The starting design is a nanobody (VHH) modelled against a bacterial UmuC domain-containing protein, which it meets with all three CDR loops and the framework just after CDR2.

Target sequence: MFALFDCNCFYISCERVFNPSLEGKPVVVLSNNDGCIVARSPEAKALGIPMGAPYHKYKQQLQNAGAIALSSNYELYGDLSHRFYDVLFASVPEVEIYSIDECFLDLSGFAHLGTDGMMGFCSELREKILKWTGIPTGVGIASTNRQFRTIALRR

Starting nanobody: DVQLVESGGGLVQPGGSLRLSCAYSGSTRGIFAMDWYRQAPGKERELVAGILFGSDDDADSTNYADSVKGRFTISRDSAKNTVYLQMNSLKPEDTAVYYCNAKLWPNRRRYNYWGQGTQVTVSS

Structure prediction before any mutation:
């Protein structure tokens, strides 16, 4: 039994940890190289702002919606990824890392809790991550990690 | 273990261009960032550019030293397990050994892996 943890809109979630006034607003994060959009909040996605688009093409639309544009902050995102994984490493024996914000947890050591118990453990772990880092996560559970890739992620 | 192999260094005239490559291999799952550093003779090693590997809803995030911003571009090709540094408008001040660095989290420890370095020389 495996769990996939990931962070929805990771860069945006990181920015909101230290600037809660961004909550509920359209936010985009821009490449430090060319000013193209590298992350979008759900509110910005709802405005039809495409990933990878040059900011200047959408600047007026975003400004009219009260949106915030931020330069990407490599160090912040790395720091919060580190803290995110620290919580996981302290809570489970096996973490398989895929990216800055995605990992699989091997839940075989928790099989004695049953499916409901393992789901409860994952829910408590999501709450712990949120409390300790400010980062909201989604979790999905599957019997094998191959099958897991077809299951929809949860917030 | 992660192995990093830099290539693409050489001698170039001021105003010229070079493209450095860093091929990574071995236990590469969990690499979350790769950086280019440089060290000129008699100077401390300094960060030149970094790329944070994006996933799902985020694209890669890049970072540049002020001295190279607008002239250098870091990028990657995940299918080739390679990170690139495109260096344009090169200046004599860019002369250094360039090092590739990979950051990852195997087994609760933060590791930095370094390549051997590749020499870049900018002179007239």

All structures and binding outcomes here are computed rather than measured. Numbering runs sequentially along each chain, without an antibody numbering scheme, and residues belong to the nanobody unless marked as the target's.

At the centre of the site is the target's helical Y74, which hydrogen-bonds to D35 and is surrounded by A33, L52 and N63. On one side, CDR2 runs past target F10, Y11 and D101, and A59 pairs its backbone with that of target V38. On the other, R29 forms a salt bridge with target E96, while W105 lies against target H82 and I97.

## Trial 1: L52I

L52I produces weaker predicted binding. In CDR2, L52 sits among target Y11, Y74, Y77 and I100. Isoleucine reaches the same residues, but A33 loses its contact with target Y74. Branching closer to the backbone may disturb the fit around that tyrosine, even though size and hydrophobicity are conserved.

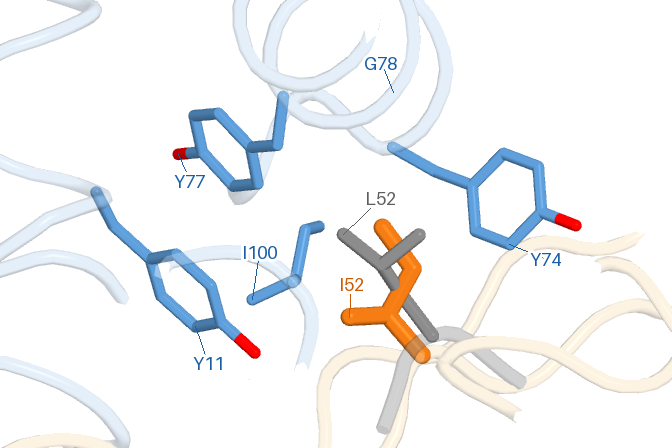
L52I is shown among target Y11, Y74, Y77 and I100, with the old side chain gray, the new one orange and target residues blue. Dashes in these pictures mark polar contacts in a single prediction; the text follows the consensus of the predictions, so the two can differ.

## Trial 2: W105R

The W105R variant is predicted to bind far worse. The CDR3 tryptophan rests against target H82 and I97, whereas the arginine variant cannot be placed reliably. A flexible, charged side chain is probably a poor substitute for a broad ring here.

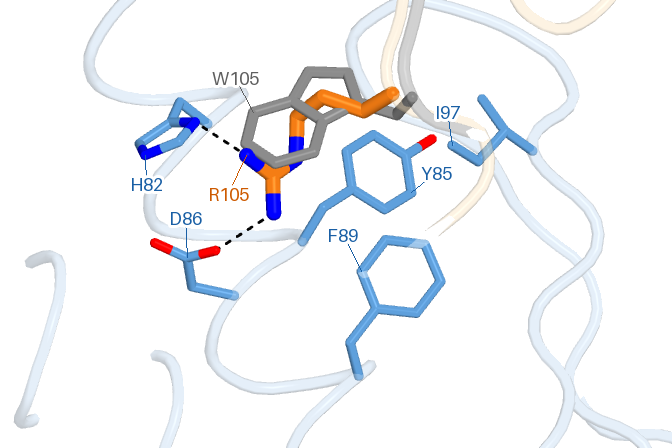
W105R is shown with target H82, Y85, D86, F89 and I97.

## Trial 3: D35R

The takeaway for D35R is that predicted binding deteriorates. D35, in CDR1, hydrogen-bonds to target Y74, and the variant's position on the target is uncertain. Arginine is much longer and cannot accept a hydrogen bond as a carboxylate does, which may explain the loss.

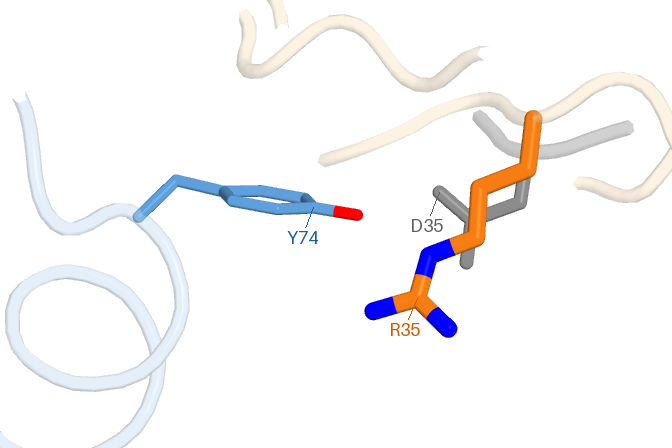
D35R is shown beside target Y74.

## Trial 4: D58Y

D58Y, placed in the incumbent (the best design so far), leaves predicted binding about where it was. In CDR2, D58 bonds to the backbone of target F10 and touches target Y11, but lies near the like charge of target D101. Tyrosine bonds to that aspartate and spreads over target F10, Y11, A39 and I100, while S55 loses its own bond to target D101. Gains and losses appear to cancel, and the starting design stays.

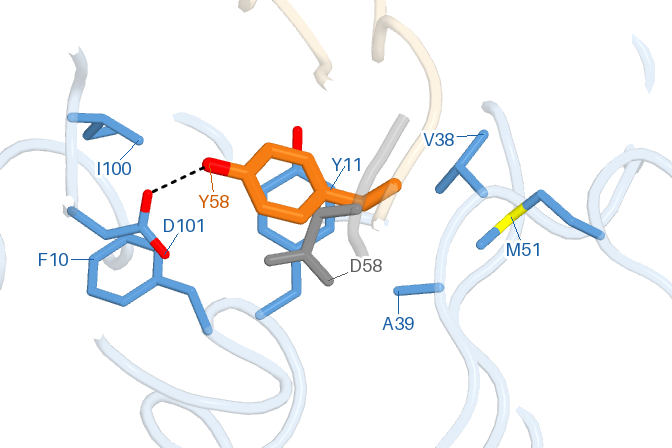
D58Y is shown with target F10, Y11, A39, I100 and D101.

## Trial 5: R29E

Between R29E and the incumbent, the predicted advantage goes to the incumbent. In CDR1, R29 pairs with target E96 and leans on target Y98. The variant has no dependable placement, but reversing the charge plausibly turns attraction into repulsion.

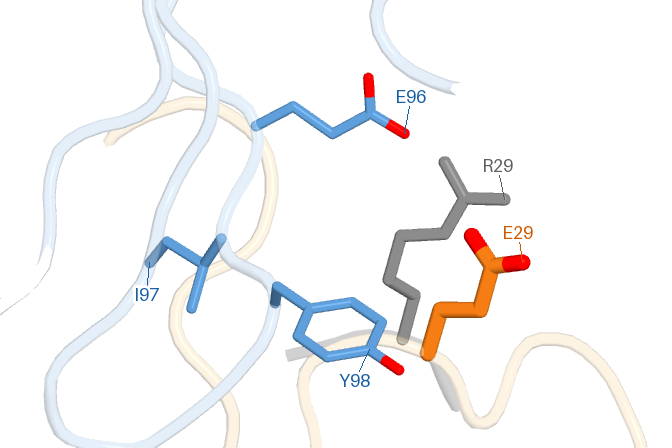
R29E is shown near target E96, I97 and Y98.

## Trial 6: G30P+L52M

G30P+L52M yields weaker computed binding. G30, in CDR1, only grazes target I97, while L52 occupies the tyrosine-rich centre. Proline restricts the backbone and methionine adds side-chain flexibility. With both changed and no trustworthy model of the complex, neither can be singled out.

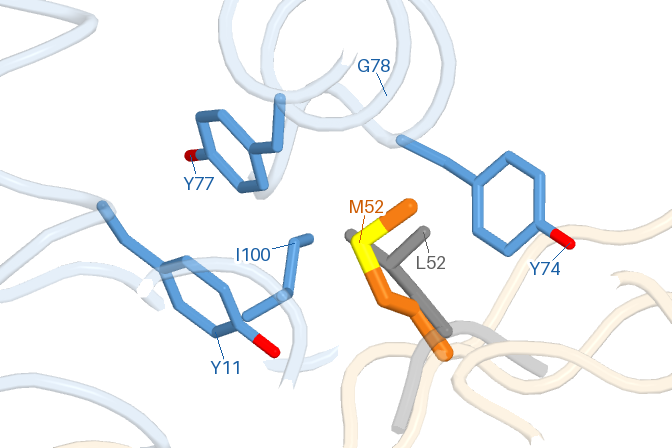
L52M is shown among target Y11, Y74, Y77 and I100.

## Trial 7: D58F

The D58F variant is predicted to bind better and becomes the incumbent. Phenylalanine gives up aspartate's bond to the target backbone and lies against target F10, Y11, A39, I100 and D101. S55 again loses its bond to target D101, while R108, in CDR3, gains bonds to the backbone of target V92 and P93.

Removing a repulsive charge and covering a largely nonpolar patch probably help. Yet tyrosine does both without a net gain, so the difference may lie in the cost of burying its hydroxyl, or in the new R108 contacts.

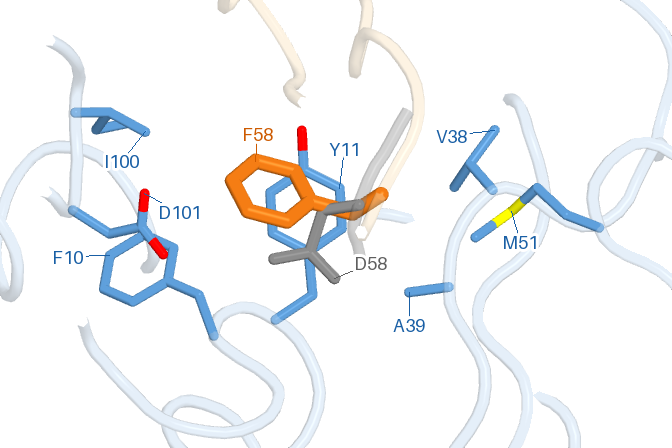
D58F is shown with target F10, Y11, A39, I100 and D101.

## Trial 8: I51R+R110Y

With I51R+R110Y, predicted binding deteriorates sharply. I51, in CDR2, scarcely reaches target Y74, whereas R110, in CDR3, touches and hydrogen-bonds to target H82. No reliable arrangement emerges for the variant. A charge at 51 might disrupt the nanobody's own packing, or tyrosine might fail to replace the R110 interaction.

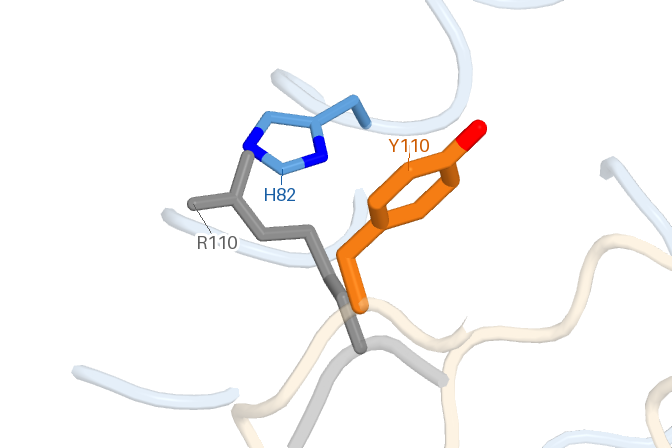
R110Y is shown beside target H82.

## Trial 9: F58L+R108V

F58L+R108V, placed in the incumbent, shifts predicted binding very unfavorably. Leucine offers less surface than F58 to the patch around target F10 and Y11. Valine's side chain cannot reproduce the R108 bonds to the backbone of target F89, V92 and P93. Either loss could matter, but the variant's contacts are too uncertain to tell.

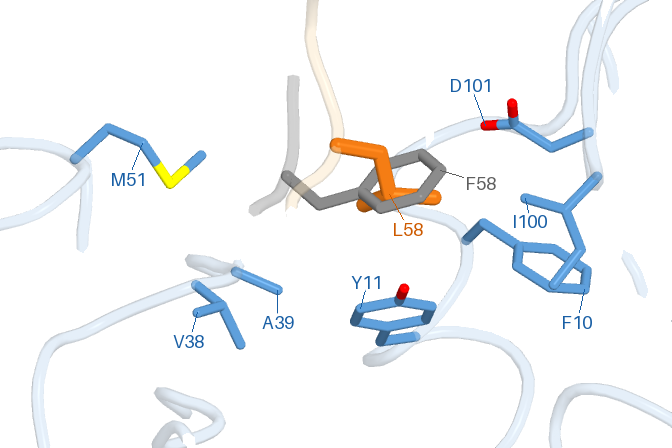
F58L is shown with target F10, Y11, A39, I100 and D101.

## Trial 10: G50V

Against G50V, the incumbent holds a large predicted advantage. G50, in CDR2, makes only glancing contact with target Y74, and the variant finds no convincing placement. A glycine with little contact need not mark spare room: valine may crowd this tyrosine or the nanobody residues around it.

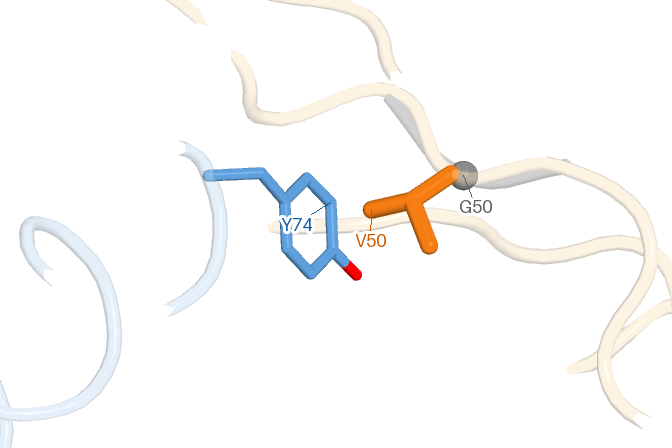
G50V is laid onto the earlier design's pose, beside target Y74.

## Trial 11: R29K+L52R

R29K+L52R produces far weaker predicted binding. In the incumbent, R29 touches target Y98, and L52 nestles against target Y74, Y77 and I100. Lysine preserves the charge at 29, so arginine in the hydrophobic centre is the likelier problem. That remains an inference, since the replacements come together and the complex is poorly defined.

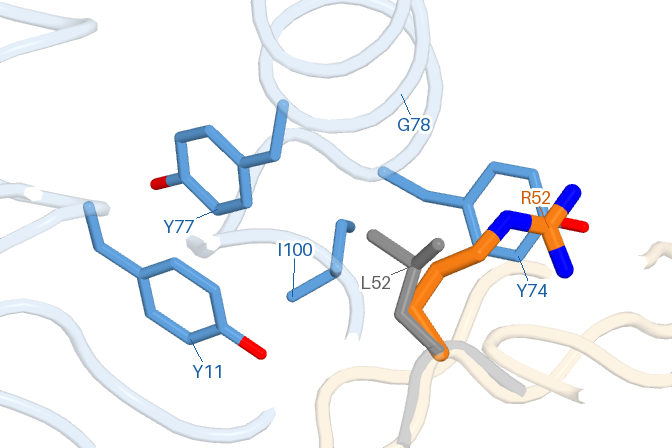
L52R is laid onto the earlier design's pose, among target Y11, Y74, Y77 and I100.

## Trial 12: I51V+R108W

The I51V+R108W variant is expected to bind far worse. Valine shortens a residue that hardly meets target Y74. Tryptophan puts a rigid ring where arginine bonds to the backbone of target F89, V92 and P93. Without a secure placement, the contacts cannot apportion the loss.

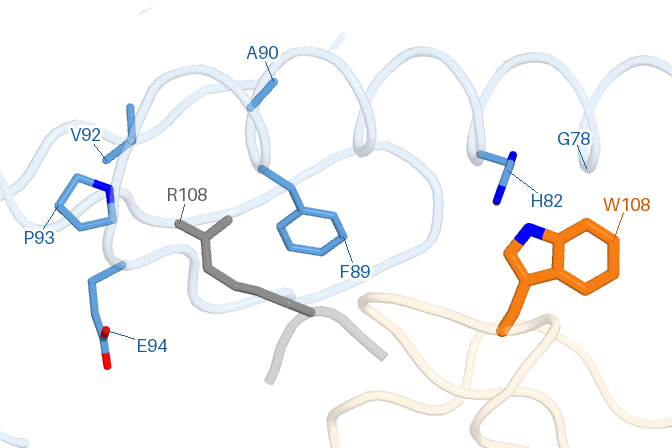
R108W is laid onto the earlier design's pose, near target H82, F89, V92 and P93.

## Trial 13: G50A

The takeaway for G50A is that computed binding deteriorates. Alanine turns glycine's marginal contact with target Y74 into a fuller one, so added contact is not necessarily a gain. The larger loss with valine suggests that crowding here grows with side-chain size.

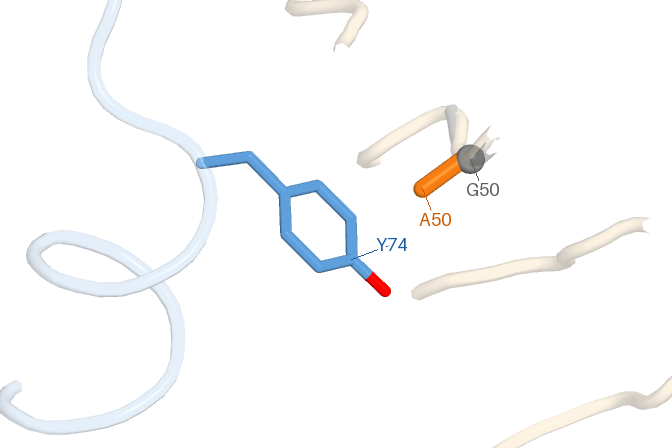
G50A is shown beside target Y74.

## Trial 14: L52S+D56Y

L52S+D56Y, introduced into the incumbent, shifts predicted binding strongly for the worse. L52 fits against target Y74, Y77 and I100, while D56, also in CDR2, has no consistent partner. The variant cannot be positioned with confidence. Small, polar serine probably leaves the hydrophobic centre underfilled, although D56Y may contribute.

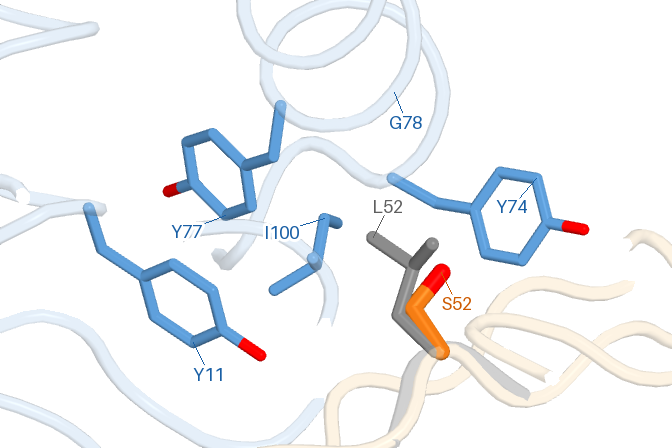
L52S is laid onto the earlier design's pose, among target Y11, Y74, Y77 and I100.

## Trial 15: G30P

Between G30P and the incumbent, the predicted advantage goes to the variant, so P30 is carried forward with F58. Glycine merely brushes the target strand at I97 and Y98, whereas proline settles against both. Nearby F32 gains contact with target Y85, I97 and S99. Proline may both supply nonpolar surface and hold CDR1 in a useful shape.

R108 loses its bonds to the target backbone, so these appear dispensable here. The result also casts suspicion on L52M in trial 6, although that design still had D58.

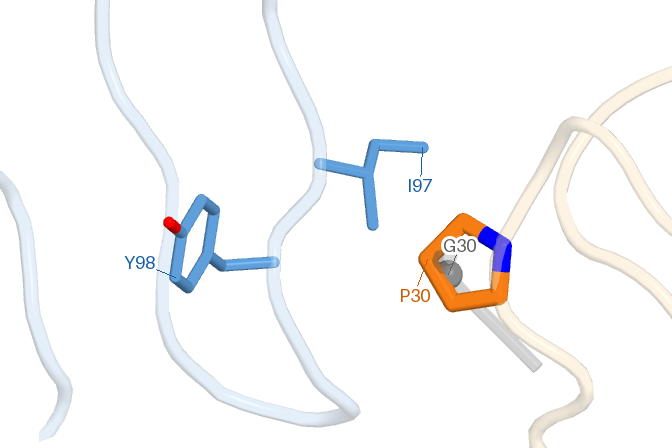
G30P is shown against target I97 and Y98.

## Trial 16: W105R

W105R, now made alongside P30 and F58, again produces far weaker predicted binding. Like tryptophan, arginine touches target H82, Y85 and I97 and hydrogen-bonds to the histidine. It even adds a bond to that residue's backbone and a salt bridge with target D86, though S61 loses a bond to the backbone of target Y74. These contacts do not explain so large a loss. One possibility is that stripping water from the charge costs more than the new bonds repay.

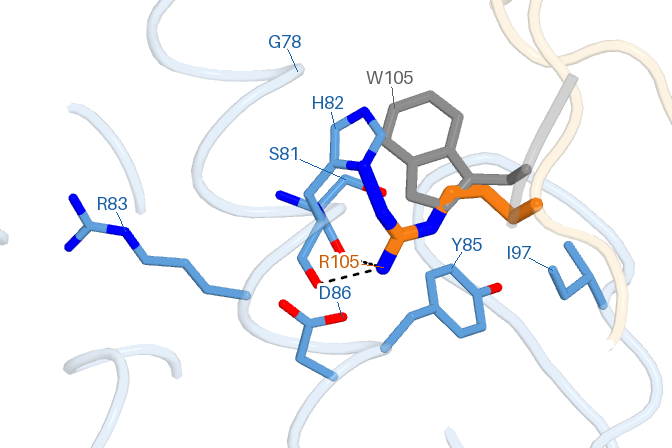
W105R is shown with target H82, Y85, D86 and I97.

## Trial 17: F58Q+W105Y

The F58Q+W105Y variant is predicted to bind better, and both replacements are kept. Glutamine gives up phenylalanine's contact with target I100 but stays against target F10 and Y11, hydrogen-bonding to their backbones and to target D101. Its neutral amide offers polar bonds without aspartate's repulsion.

At 105, tyrosine leaves target H82, retains target Y85 and I97, and bonds to the backbone of target S99 and I100. F32 moves from target Y85, I97 and S99 to target G78 and H82, and D57 gains a bond to the backbone of target C9. Both sites plausibly contribute, but neither replacement is tested alone.

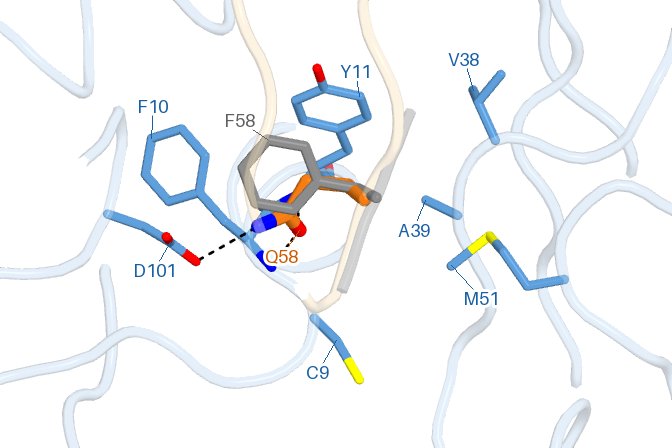
F58Q is shown with target C9, F10, Y11 and D101.

## The overall best design

The best design carries G30P+D58Q+W105Y relative to the start. It is predicted to bind far better than the starting nanobody, and its interface is modelled with confidence.

Final nanobody: DVQLVESGGGLVQPGGSLRLSCAYSGSTRPIFAMDWYRQAPGKERELVAGILFGSDDQADSTNYADSVKGRFTISRDSAKNTVYLQMNSLKPEDTAVYYCNAKLYPNRRRYNYWGQGTQVTVSS

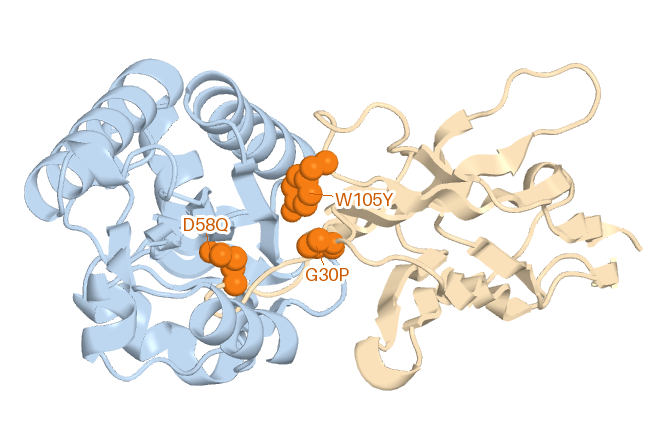
The whole final complex is shown with the target pale blue, the nanobody pale orange and the side chains changed by G30P+D58Q+W105Y as orange spheres.

The predictions favor a binder that preserves the close fit around target Y74: leucine at 52, a hydrogen-bonding aspartate at 35 and glycine at 50. Even isoleucine at 52 or alanine at 50 is disfavored. The backbone of A59 and framework residues 61 to 64 extend the interface, though no trial varies them.

Around that centre, the predictions favor proline at 30 against target I97 and Y98, and an aromatic ring at 105 against target Y85 and I97. Position 58 does best with a neutral side chain fitted to target F10 and Y11, either phenylalanine or, together with Y105, glutamine. The changes to avoid are added bulk at 50, arginine at 35 or 105, and a negative charge at 29 near target E96.